# Shaping a minibinder against ribosomal protein uL29

Our starting design is an 89-residue minibinder that lays its third and fourth helices against a helical stretch of its target. That target is uL29, a protein of the large ribosomal subunit, from a Chloroflexota bacterium.

Here is the target: MKMKDLQGLSMPDLQKKLKDSRQELFNLRFQMATGQLQNHRQIRHVRHDLAQILTEIHLKEFNGEPAAAPVEAAPKPRRPRAAAASEEAP

And here is the starting binder: SNEFQKYLNILKRKLAIARISKEYRAFFEESHEIFKKLRDAASPKLKIRIGDFIKLVEDLIEFVDEIDEEEKEGFLNQFEMFFEFLENN

Here is the predicted structure of the unmutated complex.
Amino acid sequence: MKMKDLQGLSMPDLQKKLKDSRQELFNLRFQMATGQLQNHRQIRHVRHDLAQILTEIHLKEFNGEPAAAPVEAAPKPRRPRAAAASEEAP
Amino acid sequence: SNEFQKYLNILKRKLAIARISKEYRAFFEESHEIFKKLRDAASPKLKIRIGDFIKLVEDLIEFVDEIDEEEKEGFLNQFEMFFEFLENN
């Protein structure tokens, strides 16, 4: 998924993509833990997508675009992680 | 193996409590620590599987304030399914 594809989305669409990508990550993690998924490429791609979605959400919030759907405990600009299979980030 | 079964039983009891108390963050954080001990007591094959499940738990903790109660209950079901996986492998 490329940042260009995200820049044209509204905040509600970005929040839906965030939720969907988060659910995909959880599903892939469970499949890995039960031996149903053998490689990390899919997980790495989804984590990369999550980082891009969060970055675009933070950019829209920084530029003052209102969230059309409420974001409970809105994601803090802690560190959008670039997804390089790293499990730890400072 | 009796250390493994000890920690697995603790995790099952905490899951049952979490379904009643609805204290999902506390359960995810407490189970995370116990899974590390479970992994240390596990066979080499299961160490890898538990390690992968620990990563799921870490993601749940990261997003716990953003996932709704219905989703959190679904993840408790995934914990239960993983316990069954461990018992059958």

Let's walk along the interface. In the middle, the target presents the rings of F26 and F30, which the binder meets with F53, L56, L60 and F63 from helix 3 and F75, Q78 and M81 from helix 4. At one end, binder R49, D52, F82 and F85 gather around target M32, A33 and T34. There is charge too: binder D59 forms a salt bridge with target R29, and binder E66 with target R22.

Keep in mind that every structure and every change in binding here is computed, not measured. Each candidate is built on the best design so far, the current lead, and compared with it.

## 1. R49V and K55E

Predicted binding by the R49V, K55E variant falls far behind that of the starting design. In the start, binder R49 hydrogen-bonds to the backbone of target M32, and binder K55 lies against target R29. The variant cannot be placed reliably, so we have no new contacts to inspect. Valine's side chain cannot make that hydrogen bond, but either substitution could be responsible.

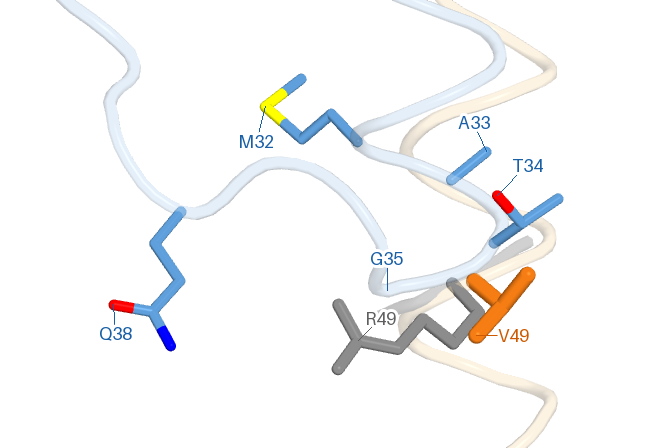
R49V near target M32, A33 and T34, with the old side chain gray, the new one orange and target residues blue. Here and below, any dashes link polar atoms that lie close in one sampled model; the discussion ignores those that don't recur across predictions.

## 2. L56Y and F82V

The L56Y, F82V variant shows much poorer predicted binding. Binder L56 sits centrally among target F26, R29 and F30, while binder F82 covers target A33. Again, no dependable arrangement emerges. Tyrosine may crowd the center, or valine may leave a gap; we cannot separate the two.

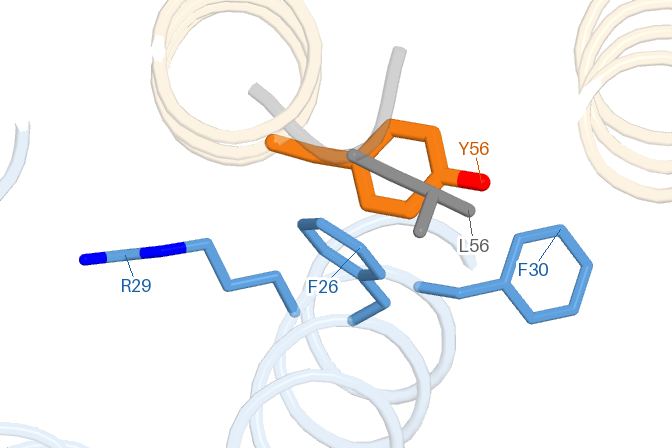
L56Y among target F26, R29 and F30.

## 3. F53I and F63Q

In this binder, F53I with F63Q does not appreciably alter predicted binding. Isoleucine keeps the contacts with target F30 and A33. Glutamine leaves target R22 but still touches target F26 and reaches A83 in the target's tail. Elsewhere, binder D68 gains a salt bridge to target K19, while binder M81 leaves target F30. Gains and losses may cancel, and we keep the starting design.

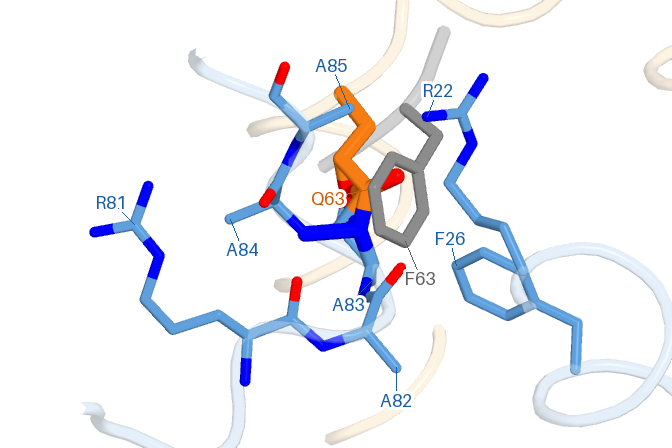
F63Q with target R22, F26 and the stretch around A83.

## 4. E66D and I67M

Next come E66D and I67M. Predicted affinity for the target improves. At the end of helix 3, the shorter aspartate gives up the salt bridge to target R22, while methionine, in the adjoining loop, rests against that arginine as isoleucine did.

The benefit may lie elsewhere: binder E62 and D68 gain salt bridges to target R47 and K19, respectively, and binder R49 reaches target T34. Neither substitution can claim the credit alone, and both go into the current lead.

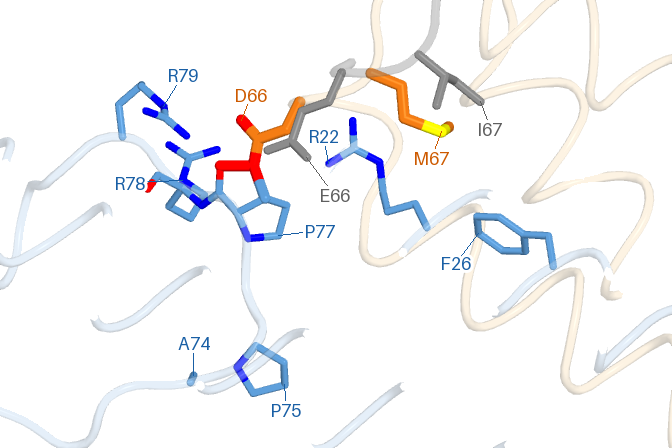
E66D and I67M beside target R22, F26 and the stretch around P77.

## 5. L60A

The L60A variant will presumably bind on par with the current lead. Leucine on helix 3 leans against target F26, which alanine only grazes. But binder M67 now touches that ring, and binder Q78 hydrogen-bonds to the same residue's backbone, so neighbors may compensate. The lead keeps its leucine.

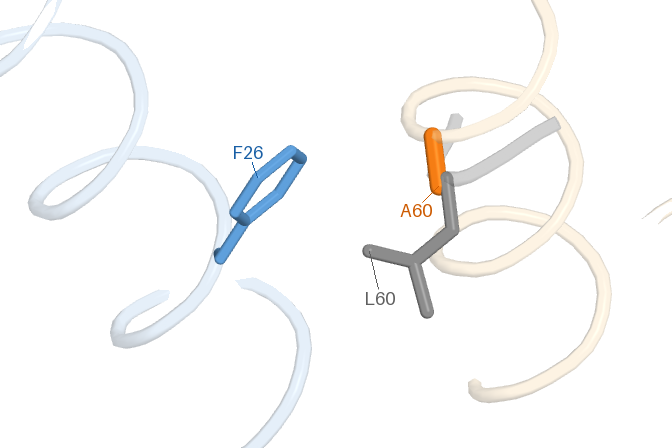
L60A opposite target F26.

## 6. D52N and L60V

Modelled binding by the D52N, L60V variant resembles that of the current lead, which stays in place. Asparagine touches target M32 and A33 just as aspartate did, and valine still reaches target F26. This suggests that binder position 52 can do without a charge and, once more, that position 60 tolerates a smaller nonpolar residue.

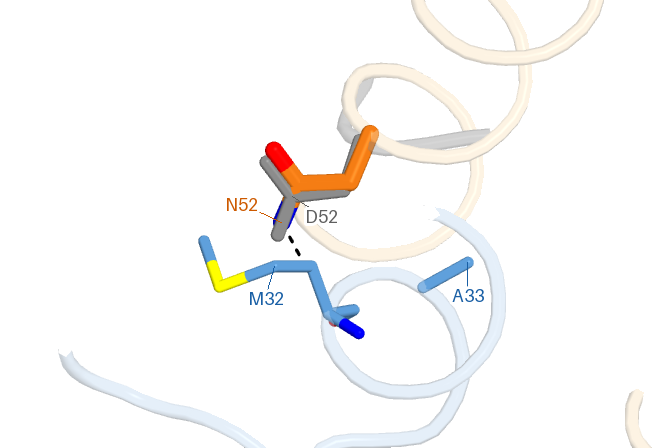
D52N next to target M32 and A33.

## 7. L56I and D66I

The L56I, D66I variant shows far poorer computed binding. Binder I56 keeps leucine's partners, target F26, R29 and F30, while position 66 trades a faint contact with target R22 for one with target P77. The contacts don't explain such a drop. Isoleucine branches at its beta carbon, close to the backbone, and that shape may fit poorly at either helical position.

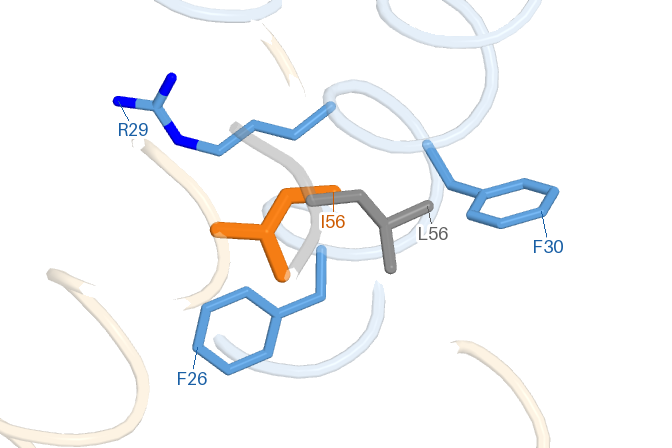
L56I with target F26, R29 and F30.

## 8. D65G and F85A

In this binder, D65G with F85A is predicted to reduce binding. Binder position 65 makes no lasting target contact either way, but glycine could loosen helix 3. On helix 4, alanine loses the contact that phenylalanine made with target T34. The binder also shifts on the target, and either substitution might be the cause.

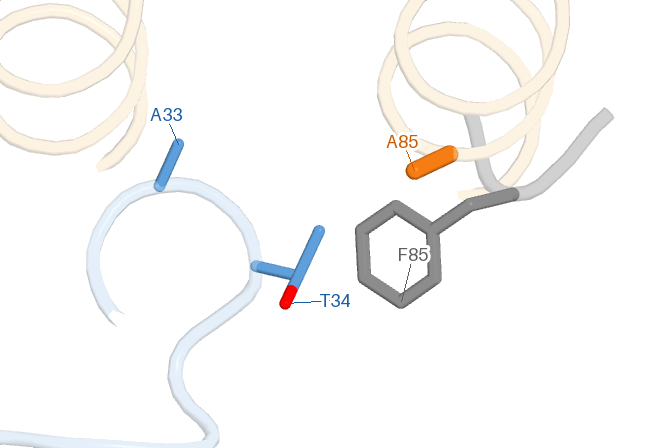
F85A near target A33 and T34.

## 9. D52V and D66V

Now take D52V with D66V. Computed affinity worsens sharply. Binder V52 still touches target M32 and A33, and V66, like the aspartate, only brushes target R22. Binder R49, however, loses touch with target T34 and G35. We have again put beta-branched residues into helix 3, which may matter more than their own contacts reveal.

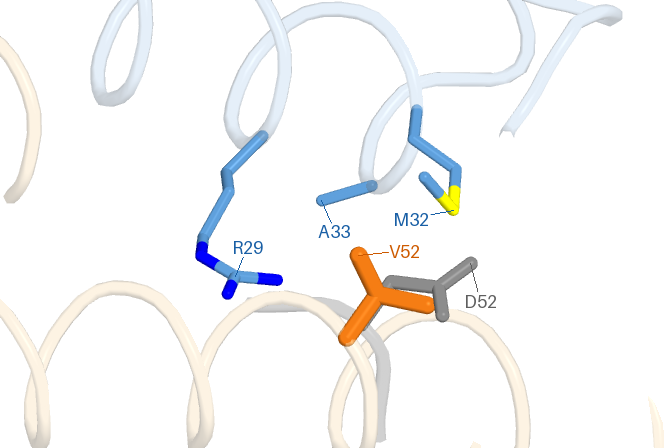
D52V alongside target R29, M32 and A33.

## 10. D52W and K55H

The D52W, K55H variant is expected to bind more weakly than the current lead. Tryptophan retains target M32 and A33 and adds target H40, while histidine takes over lysine's contact with target R29. Binder R49 slips away from target G35. The cause is unclear, but notice that reaching an extra target residue guarantees nothing.

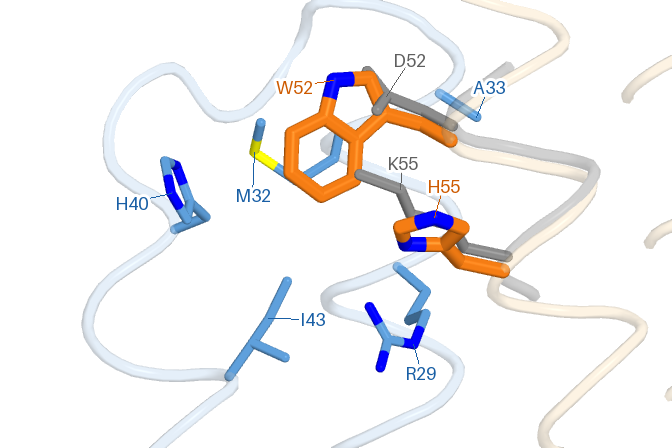
D52W and K55H with target R29, M32, A33 and H40.

## 11. Q78Y

Predicted binding by the Q78Y variant surpasses that of the current lead. Glutamine on helix 4 hydrogen-bonds to target N27 and touches target F30. Tyrosine keeps both interactions, settles against target F26 and N27, and adds hydrogen bonds to target Q23 and the N27 backbone.

This is a single substitution, so we can credit it. An aromatic ring with a polar tip plausibly suits a surface where phenylalanines lie beside amide side chains. Y78 is carried forward.

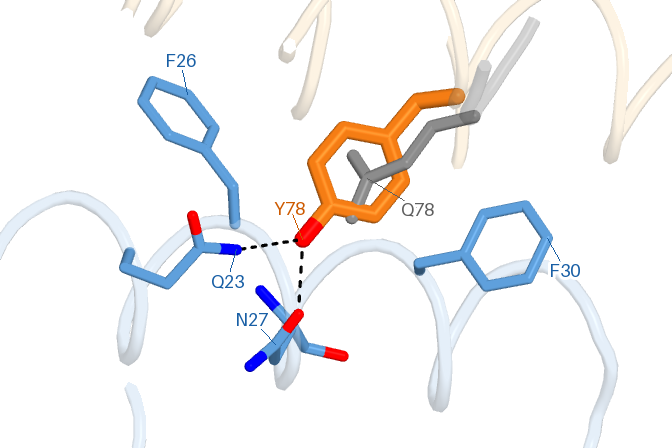
Q78Y among target Q23, F26, N27 and F30.

## 12. M67W

The M67W variant shows much poorer modelled binding. Tryptophan keeps methionine's contact with target R22 and adds target F26. But its binder neighbor D68 loses the salt bridge to target K19, and binder F75 leaves target Q23. The bulky ring may fit into this loop only by displacing what surrounds it.

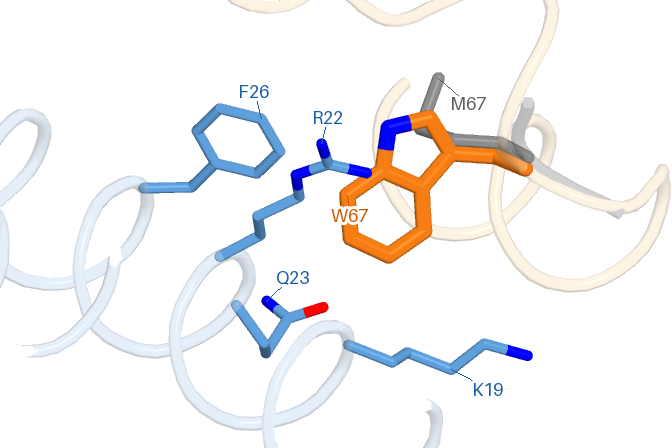
M67W near target K19, R22, Q23 and F26, with the old binder overlaid on the new pose.

## 13. L60K and E71G

In this binder, L60K with E71G greatly reduces predicted binding. Lysine still touches target F26, but brings a charge to a nonpolar spot. Glycine on helix 4 gives up glutamate's salt bridge to target R22 and its contact with target K19. The binder moves on the target, and either change could account for the loss.

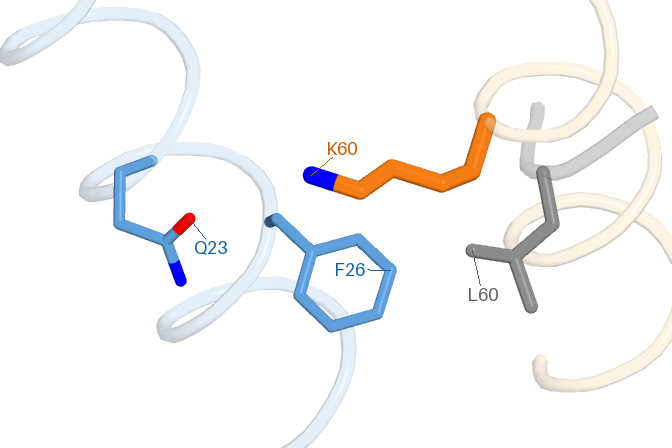
L60K by target Q23 and F26, with the old binder overlaid on the new pose.

## 14. D59Q and M81I

Consider D59Q with M81I. Predicted affinity drops steeply. In the current lead, binder D59 forms salt bridges with target R29 and R47. Glutamine stays against target L25 and F26 and hydrogen-bonds to R29, but has no charge to pair with the arginines. Isoleucine keeps methionine's contact with target F30. We might suspect the missing charge, though this candidate cannot isolate it.

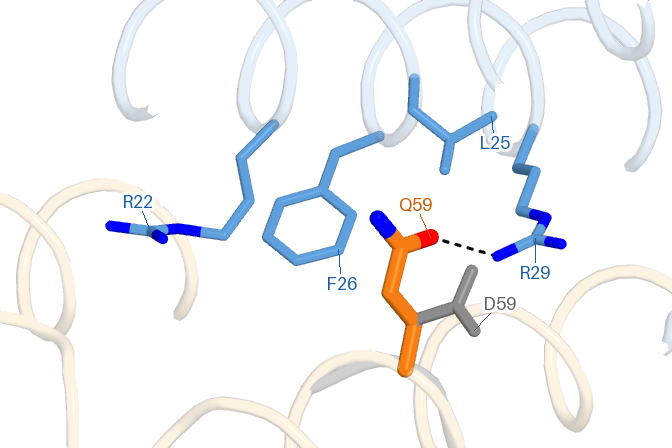
D59Q with target L25, F26 and R29, the old binder superimposed on the new pose.

## 15. D59I

The D59I variant will presumably bind far more weakly than the current lead. Isoleucine lies against target L25, F26 and R29, yet aspartate's salt bridges vanish, as does the one between binder E62 and target R47. Here position 59 changes alone. With the glutamine result, that suggests this spot needs a negative charge.

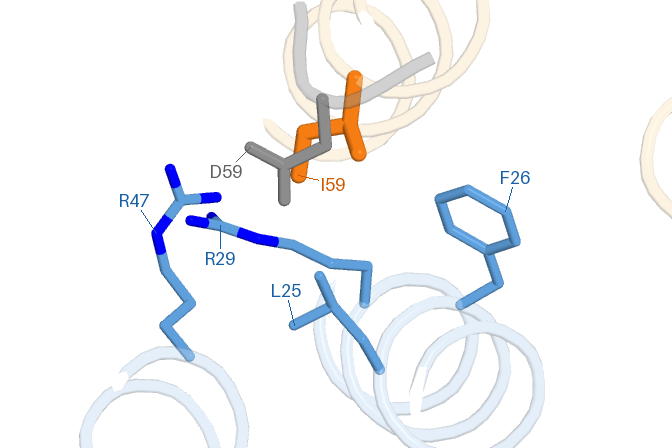
D59I amid target L25, F26, R29 and R47.

## 16. D52I and F63D

Computed binding by the D52I, F63D variant trails that of the current lead by a wide margin. Isoleucine preserves the contacts with target M32 and A33. Binder F63 rests against target R22 and L50, whereas aspartate scarcely reaches R22. Glutamine was tolerated here in an earlier background, so losing the ring may not be the whole story; the new charge, or branching at binder position 52, could contribute.

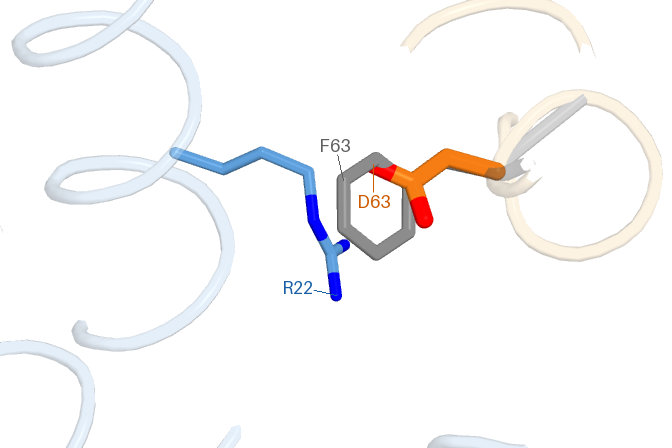
F63D beside target R22, the old binder superimposed on the new pose.

## 17. D66L and F75V

The D66L, F75V variant shows better predicted binding and becomes the current lead. Where aspartate only skimmed target R22, binder L66 is linked to it by a backbone hydrogen bond. Binder V75 keeps target F26 but lets go of target Q23. Binder F63 and M67 now reach F26 as well, although binder Y78 loses its hydrogen bonds to the side chains of target Q23 and N27.

Leucine favors helices more than aspartate, valine or isoleucine do, and a smaller residue at 75 may let neighbors close in. Both ideas are inferences, since the substitutions arrive together.

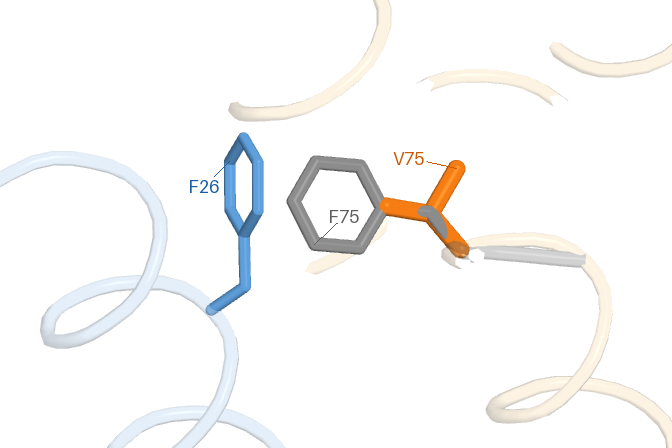
F75V against target F26, with the old binder overlaid on the new pose.

## What this target wants

The best design overall carries E66L, I67M, F75V and Q78Y relative to the start, and is predicted to bind far better, with a confidently modelled interface.

Here is its sequence: SNEFQKYLNILKRKLAIARISKEYRAFFEESHEIFKKLRDAASPKLKIRIGDFIKLVEDLIEFVDLMDEEEKEGVLNYFEMFFEFLENN

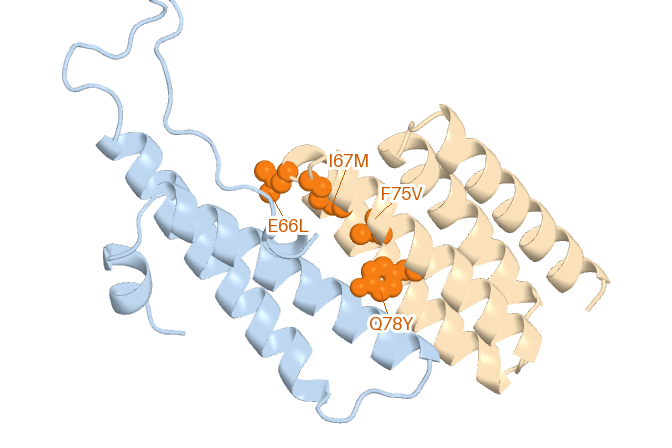
The final complex, with the target pale blue, the binder pale orange and side chains that differ from the start as orange spheres.

The predictions favor a nonpolar cradle around target F26 and F30, built from binder F53, L56, L60, F63, M67, V75, M81 and F82, with tyrosine at 78 as the clearest single gain. Around that core, they favor acidic residues facing the target's positive charges: above all binder D59 against target R29 and R47, accompanied by binder E62, D68 and E71. Near target M32 to T34, they support keeping binder R49 and F85, though each was changed only in a pair.

Binder position 60 accepts smaller nonpolar residues, 52 appears to suit aspartate or asparagine, and 66 accommodates leucine. The predictions argue against removing the charge at 59 or putting tryptophan at 67. More tentatively, because the evidence comes from paired substitutions, they discourage replacing L56, adding charge at 60 or 63, beta-branching at 52 or 66, and placing glycine in the interface helices.